The target is a bacterial phosphoglycolate phosphatase.

Target sequence: MFEVYLFDWGDTLMVDSKDTAGKMCDWSEVQAMPGAYEVLEKLSQQAKIYIATGASSSSADDIEKAFQRVNMSQFIDGYFCQDNLGIAKGLPDFLPAIIARLGRPQAAIAMVGDSWQKDMQPALLAGIQPIWLSQQAEVASYPAIRIIRCLNELCCP

Starting binder: MKRLTKEEEESMKIFMEVLREVDKEYGWQKSEKGLEYIKMYIKNFLEFLEIDDDELLEFLFKEYLQ

Here is the predicted structure of the unmutated complex.
């Protein structure tokens, strides 16, 4: 159990429709990923939850609106994005800047995401616990990387 | 200087592979600021392993540049 969970947005907590134009908060339909509500509800009882997203056109307000549409915004303590950090998620300073703002030890922070390149590599480099949500990842005994098949595994010891 | 356990060595190998891949993309070894990023990331990973050893940090950084 960590004190802080950083979550990616698309295909981690909310379904990403890559063929749909515009900001997710403006889509005709939005959908939570399976297990997202339950895991956020349970984790929020004992941890702080933040979104760390590469969405470059969405403000923190826009991201919150999308989570409001799926009734999950009440579990989220804040949003980190290019708009409010001044740093794109693909840049090496993105996670270090978030960690500095959180003011907590690296050992207390986990990053949950579905992308090896966009989420797991940056988390590993930033020295926070990578938790990789993947159906396809082969299980390897690497103490640096935790692989989960579904979000509900975050709540299981 | 601390000697890494077998498990820590395996984790360090993965970390170094990732660091070299990203470094190649950004060309960090070609500038003083980039070298600072490399050293910062090695230090962050040692902290993740709960290792506080400045001699090991300098050794790993020197090995990385060779």
């Amino acid at each position: 159990m960590f004190e802080v969970y950083l979550f990616d947005w698309g295909d981690t907590l909310m379904v990403d429709s890559k063929d749909t134009a515009g900001k997710m908060c403006d889509w005709s339909e939005v959908q939570a990923m399976p297990g997202a509500y339950e895991v956020l509800e349970k984790l929020s009882q004992q941890a702080k939850i933040y979104i760390a997203t590469g969405a470059s056109s969405s403000s923190a307000d826009d991201i919150e609106k999308a989570f409001q549409r799926v009734n999950m915004s009440q579990f989220i303590d804040g949003y980190f994005c290019q708009d409010n950090l001044g740093i794109a998620k693909g840049l090496p300073d993105f996670l270090p800047a978030i960690i500095a703002r959180l003011g907590r030890p690296q050992a207390a922070i986990a990053m949950v995401g579905d992308s090896w390149q966009k989420d797991m590599q940056p988390a590993l480099l930033a020295g926070i616990q990578p938790i990789w949500l993947s159906q396809q990842a082969e299980v390897a005994s690497y103490p640096a990387i935790r692989i989960i098949r579904c979000l509900n595994e975050l709540c299981c010891p | 200087m601390k000697r890494l356990t077998k498990e820590e060595e395996e984790s360090m190998k993965i970390f170094m592979e990732v660091l070299r891949e990203v470094d190649k993309e950004y060309g960090w070894q070609k500038s003083e600021k980039g070298l600072e990023y490399i050293k910062m990331y090695i230090k962050n990973f040692l902290e993740f392993l709960e290792i506080d050893d400045d001699e090991l940090l300098e050794f790993l950084f020197k090995e990385y540049l060779q």

Every structure and every effect on binding described here is a computational prediction, with nothing measured.

F48V, in the binder's second helix, is predicted to impair binding. Phe48 lies across the target's Gly127, Ile128, Gln129, Pro130 and Ala144, and with valine there the complex cannot be modelled reliably. A short, branched side chain probably cannot span that surface. The starting design remains the incumbent, meaning the best design so far.

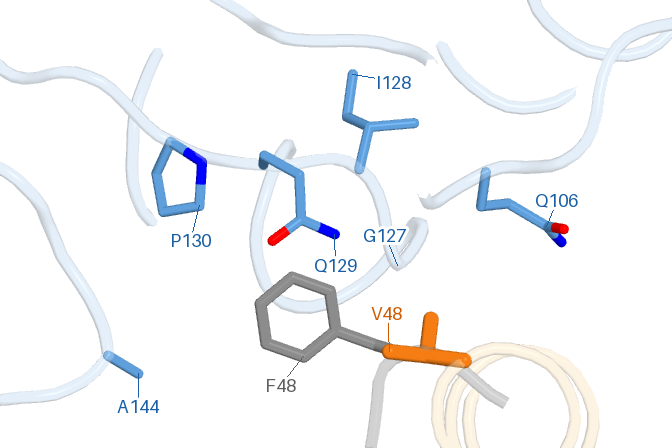
F48V beside target Gln106, Gly127 to Pro130 and Ala144, with the old side chain gray, the new one orange and target residues blue. Only one of the repeated predictions is pictured each time, with dashes for its possible hydrogen bonds; some don't hold up in repeat predictions, and the text doesn't count them.

Predicted affinity is also lower with F48Y. Tyrosine keeps the ring that covers the target's Gly127 to Pro130 stretch, yet no dependable binding arrangement emerges. Its hydroxyl may crowd the site or be costly to bury without a partner.

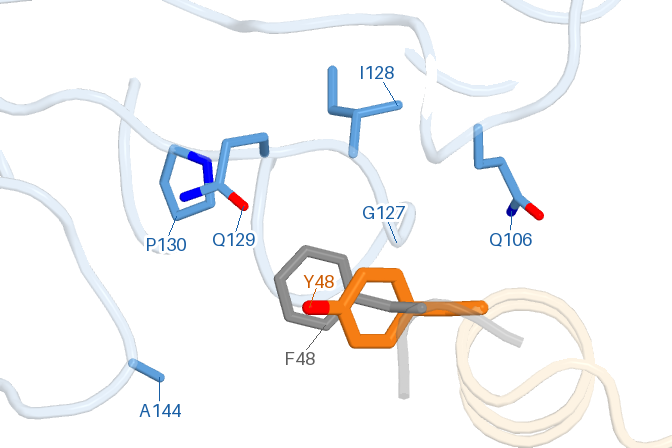
F48Y with target Gln106, Gly127 to Pro130 and Ala144.

In the first helix, I14Y is predicted to impair binding. The binder's Ile14 rests against target Tyr142, while the variant's placement is too uncertain to assign contacts. Tyrosine adds both bulk and a polar group, and this result alone cannot separate their effects.

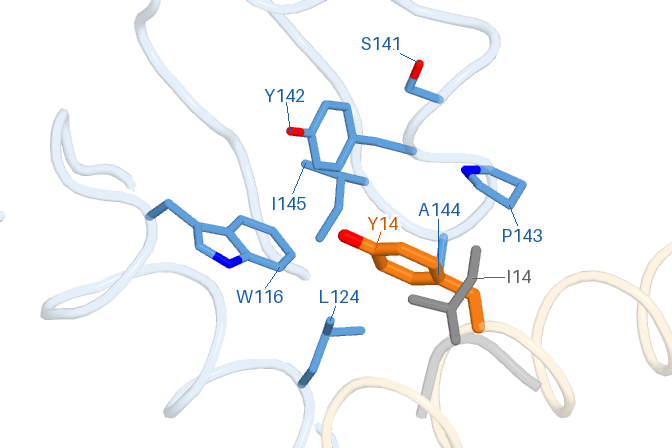
I14Y among target Trp116, Leu124 and Ser141 to Ile145.

F48D lowers predicted affinity, and the binder finds no convincing position on the target. Aspartate removes the ring from target Gly127 to Pro130 and Ala144, offering a small, strongly hydrated carboxylate that is probably a poor match for this uncharged patch.

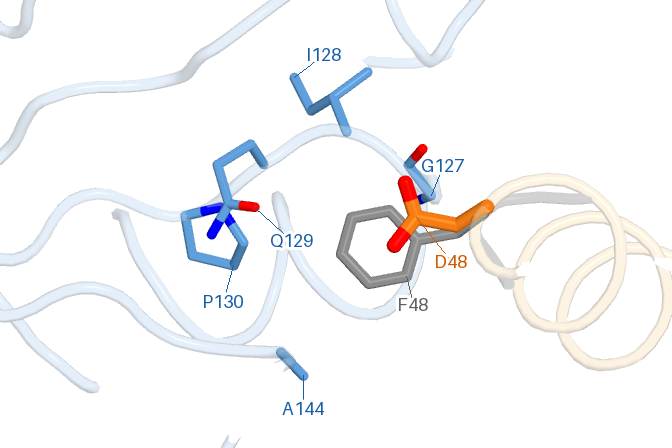
F48D laid onto the incumbent's pose, with target Gly127 to Pro130 and Ala144.

With L19K, predicted affinity is far lower. Leu19, in the binder's first helix, makes a hydrophobic contact with target Leu125, and the lysine variant has no trustworthy docked structure. The likely cost is putting a charge where two leucines had shielded each other from water.

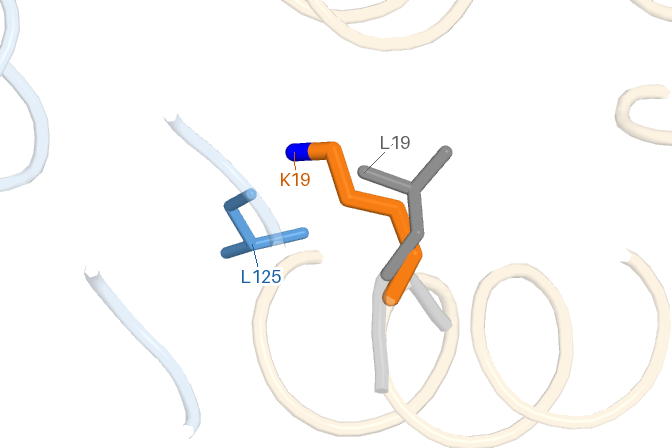
L19K superimposed on the incumbent's pose, next to target Leu125.

N44Q is predicted to impair binding. The binder's Asn44, in the second helix, hydrogen bonds through its backbone to target Gln106, whereas the variant cannot be placed with confidence. Glutamine has the same backbone and only lengthens the side chain, so that contact does not explain the result.

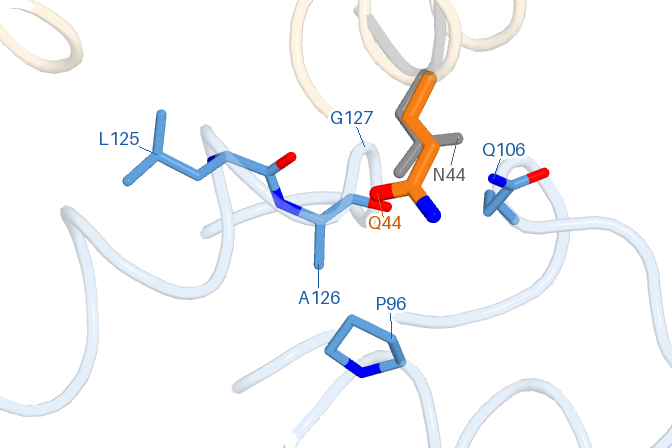
N44Q near target Pro96, Gln106 and Leu125 to Gly127.

S11K is predicted to improve binding greatly. Ser11, in the binder's first helix, only grazes target Pro143 and Ala144, while lysine lies against both. No salt bridge appears, so the benefit plausibly comes from the reach of lysine's hydrocarbon stem, perhaps helped by its greater preference for helices. This variant becomes the incumbent.

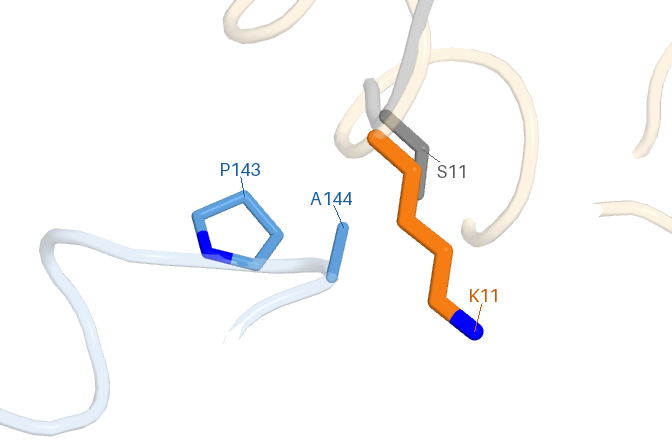
S11K alongside target Pro143 and Ala144.

Adding I14F gives higher predicted affinity. In the incumbent, Ile14 touches target Tyr142 and Pro143; phenylalanine keeps these and extends to Trp116, Leu124 and Ile145. Filling this hydrophobic pocket apparently outweighs losing binder Val18's contact with target Leu125 and binder Glu21's hydrogen bond to target Gln121. The contrast with I14Y suggests that the hydroxyl is the problem there, although tyrosine was tried without Lys11. I14F is carried forward.

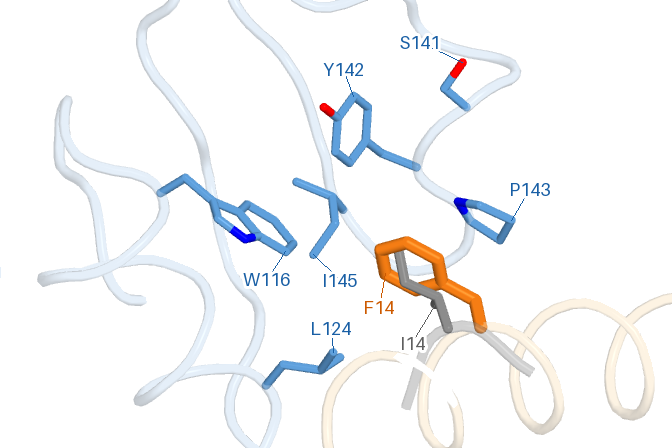
I14F among target Trp116, Leu124, Ser141, Tyr142, Pro143 and Ile145.

On this background, F48I is predicted to impair binding severely. Isoleucine still reaches target Gly127 but gives up Ile128, Gln129, Pro130 and Ala144. Nearby, binder Asn44 bonds to target Gln106 through its side chain instead of its backbone. Hydrophobicity alone seems insufficient at position 48 without the length and flat face of the ring.

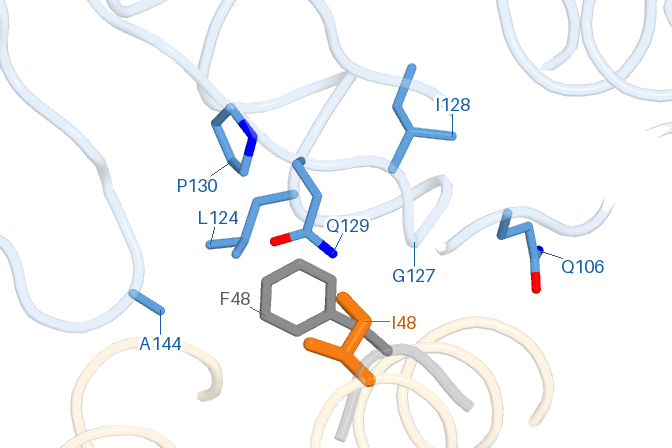
F48I with target Gln106, Leu124, Gly127 to Pro130 and Ala144.

The double replacement F15P/Y37Q has much lower predicted affinity and yields no reliable complex. It removes binder Phe15 from target Leu124 and Leu125, along with the Tyr37 side chain that hydrogen bonds to target Asp93. Proline also lacks the backbone NH that a helix relies on, which makes it a natural suspect, but neither replacement is tested alone.

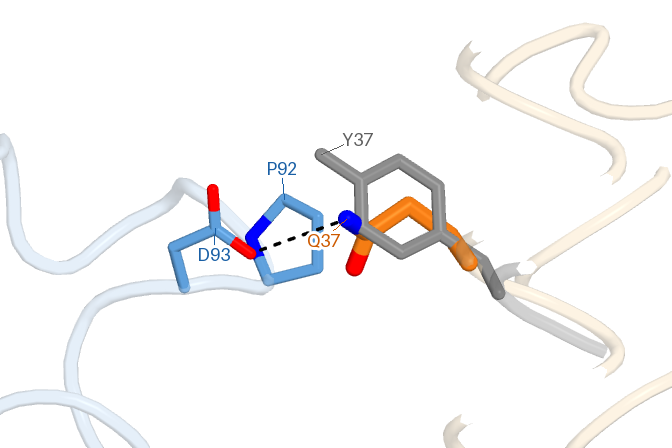
The Y37Q part of F15P/Y37Q, with target Pro92 and Asp93.

N44M leaves predicted affinity about the same. Methionine retains the backbone hydrogen bond to target Gln106 and the contact with Ala126, trading asparagine's bond to the Leu125 backbone for packing against Pro96. Binder Tyr41 gains contact with target Pro92 and Ala126, while binder Phe15, Phe45 and Phe48 lose target Leu124, Ala144 and Pro130, respectively. The gains and losses may simply cancel, and Asn44 stays.

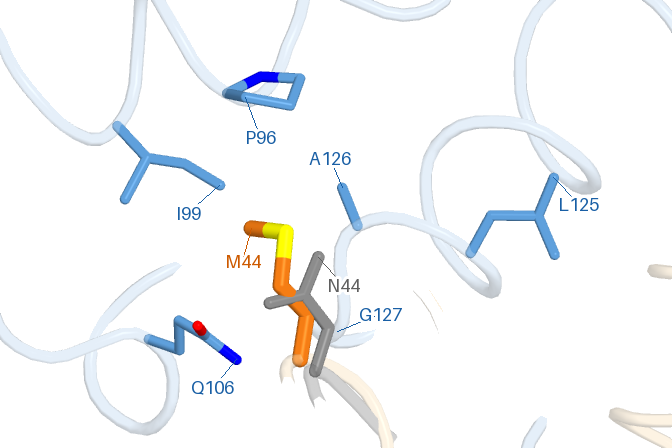
N44M amid target Pro96, Ile99, Gln106 and Leu125 to Gly127.

Together, W28I/Y37K are predicted to improve binding. In the binder's second helix, Lys37 forms a salt bridge with target Asp93 where tyrosine offered a hydrogen bond. In its loop, Ile28 only brushes target Pro92, against which tryptophan had rested. Binder Glu21 also regains its hydrogen bond to target Gln121, which binder Val22 now touches. The charge pair is an appealing explanation, but the replacements cannot be credited separately. Both enter the incumbent.

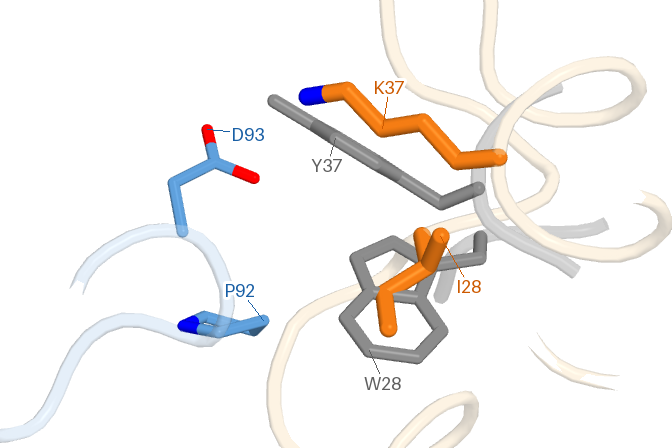
W28I/Y37K beside target Pro92 and Asp93.

V22Y/E47Q makes no appreciable difference to predicted binding. Tyr22, in the binder's first helix, keeps valine's contacts with target Gln121 and Leu125 and adds Pro92, but binder Glu21 loses its bond to Gln121. In the second helix, Gln47 leans on target Gln106 just as glutamate does. Extra packing may offset the lost bond, and the pair is not kept.

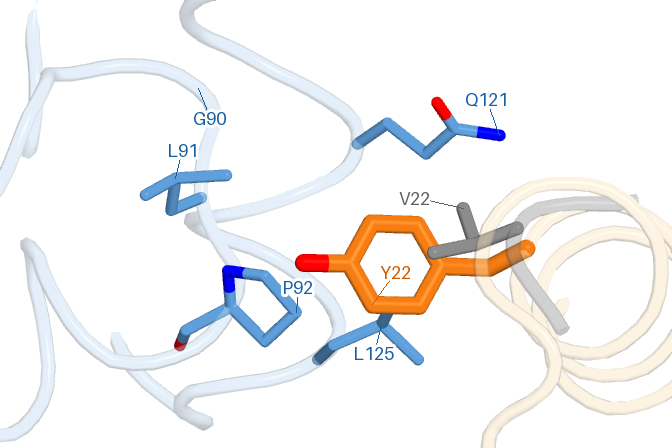
The V22Y part of V22Y/E47Q, with target Gly90 to Pro92, Gln121 and Leu125.

Predicted affinity is essentially unchanged by K11R. Arginine lies along target Pro143 and Ala144 as lysine does, consistent with either long, positively charged side chain supplying the reach that serine lacks. The incumbent keeps Lys11.

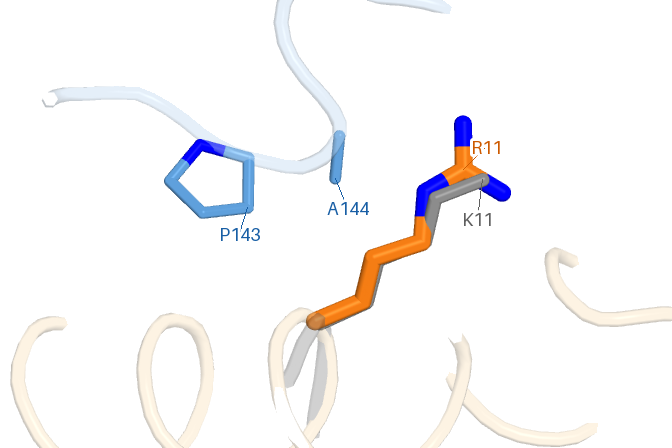
K11R alongside target Pro143 and Ala144.

F48I, now in the incumbent carrying W28I/Y37K, is again predicted to impair binding. Phenylalanine's coverage of target Gly127 to Pro130 shrinks to Gly127 alone. A similar loss in two backgrounds strengthens the inference that this surface needs the ring.

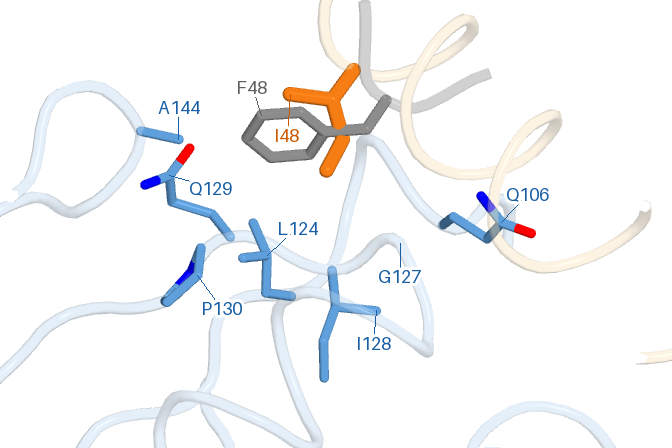
F48I in the W28I/Y37K background, with target Gln106, Leu124, Gly127 to Pro130 and Ala144.

L19E sharply lowers predicted affinity. The leucine that meets target Leu125 is gone, and the model settles on no credible complex. Since lysine also fares badly here, the trouble is probably a charge of either sign at a hydrophobic contact.

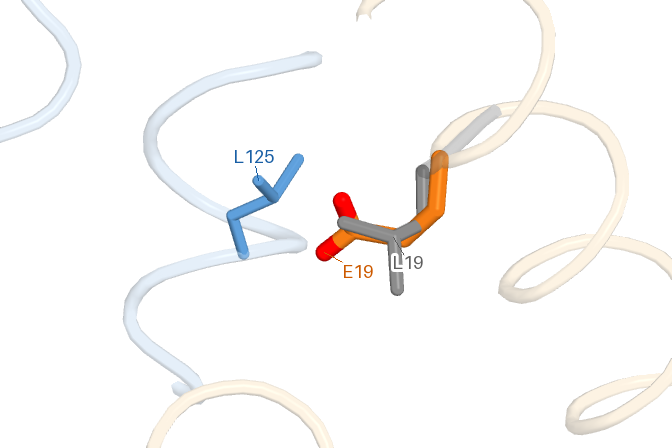
L19E overlaid on the incumbent's pose, next to target Leu125.

With V22F, predicted binding stays about level. Like tyrosine, phenylalanine adds target Pro92 to valine's contacts with Gln121 and Leu125, and binder Glu21 again loses its hydrogen bond to Gln121. There seems to be room for a ring but no net reward, so Val22 remains.

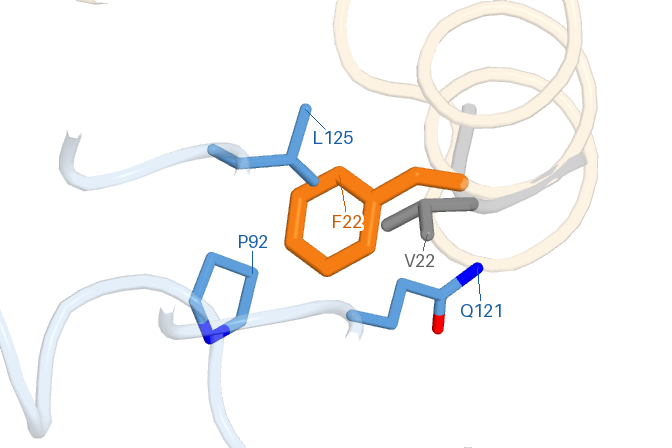
V22F near target Pro92, Gln121 and Leu125.

Y41L is predicted to be roughly neutral for binding. Leucine preserves this second-helix position's contact with target Leu125, although binder Asn44 loses its bond to that residue's backbone and its contact with target Ala126. An aliphatic side chain appears adequate here, but the incumbent retains Tyr41.

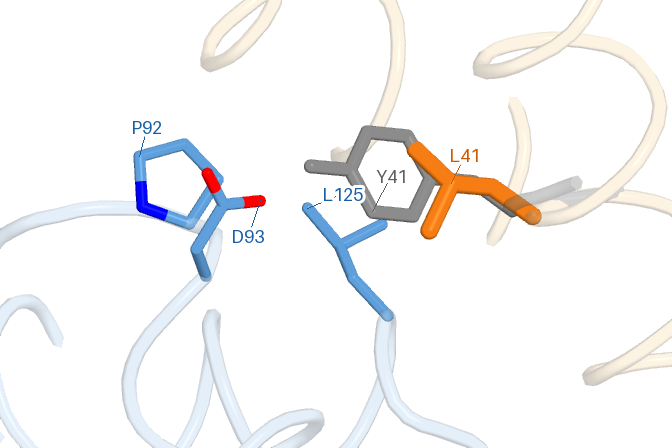
Y41L with target Pro92, Asp93 and Leu125.

Y26A has little effect on predicted affinity. Tyr26, in the binder's first helix, hydrogen bonds to the backbone of target Gly90 and sits against Leu91 and Pro92, while alanine makes no lasting contact. The contacts do not explain why that loss is tolerated. The replacement is not adopted.

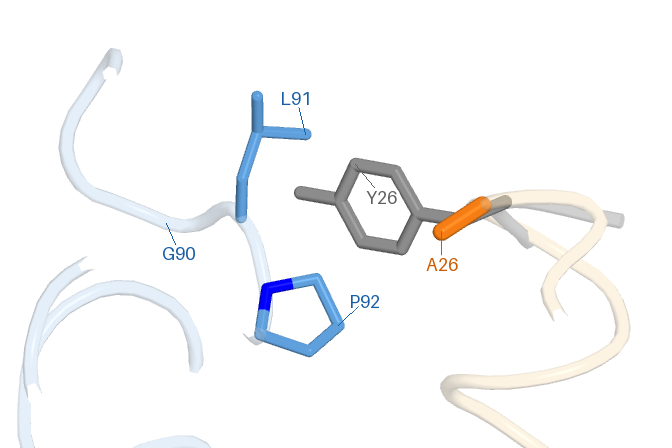
Y26A beside target Gly90, Leu91 and Pro92.

The best design overall carries S11K/I14F/W28I/Y37K, with a confidently modelled interface and far higher predicted affinity than the start.

Its sequence is: MKRLTKEEEEKMKFFMEVLREVDKEYGIQKSEKGLEKIKMYIKNFLEFLEIDDDELLEFLFKEYLQ

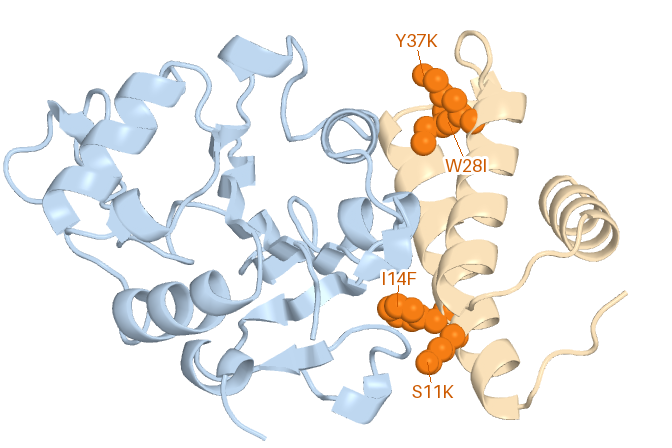
The whole final complex, with the target pale blue, the binder pale orange and side chains that differ from the start as orange spheres.

For this target, the predictions favor a hydrophobic binder face around target Leu124 and Leu125, supplied by Phe15, Val18, Leu19 and Val22 on the first helix and Tyr41 and Phe45 on the second. They favor phenylalanine at binder position 14, reaching toward target Trp116, Tyr142 and Ile145, and at 48, spanning target Gly127 to Pro130. Position 11 does best with a long side chain, lysine or arginine, against target Pro143 and Ala144. Lysine at 37, opposite target Asp93, is favored at least in combination with isoleucine at 28.

There is more freedom at binder positions 22, which accepts an aromatic ring, 26, which accepts alanine, and 41, which accepts leucine. Position 44 tolerates methionine, though glutamine fares worse in the starting design. The predictions argue against a charge at 19, smaller side chains at 48, tyrosine at 14 or 48, and the F15P/Y37Q combination.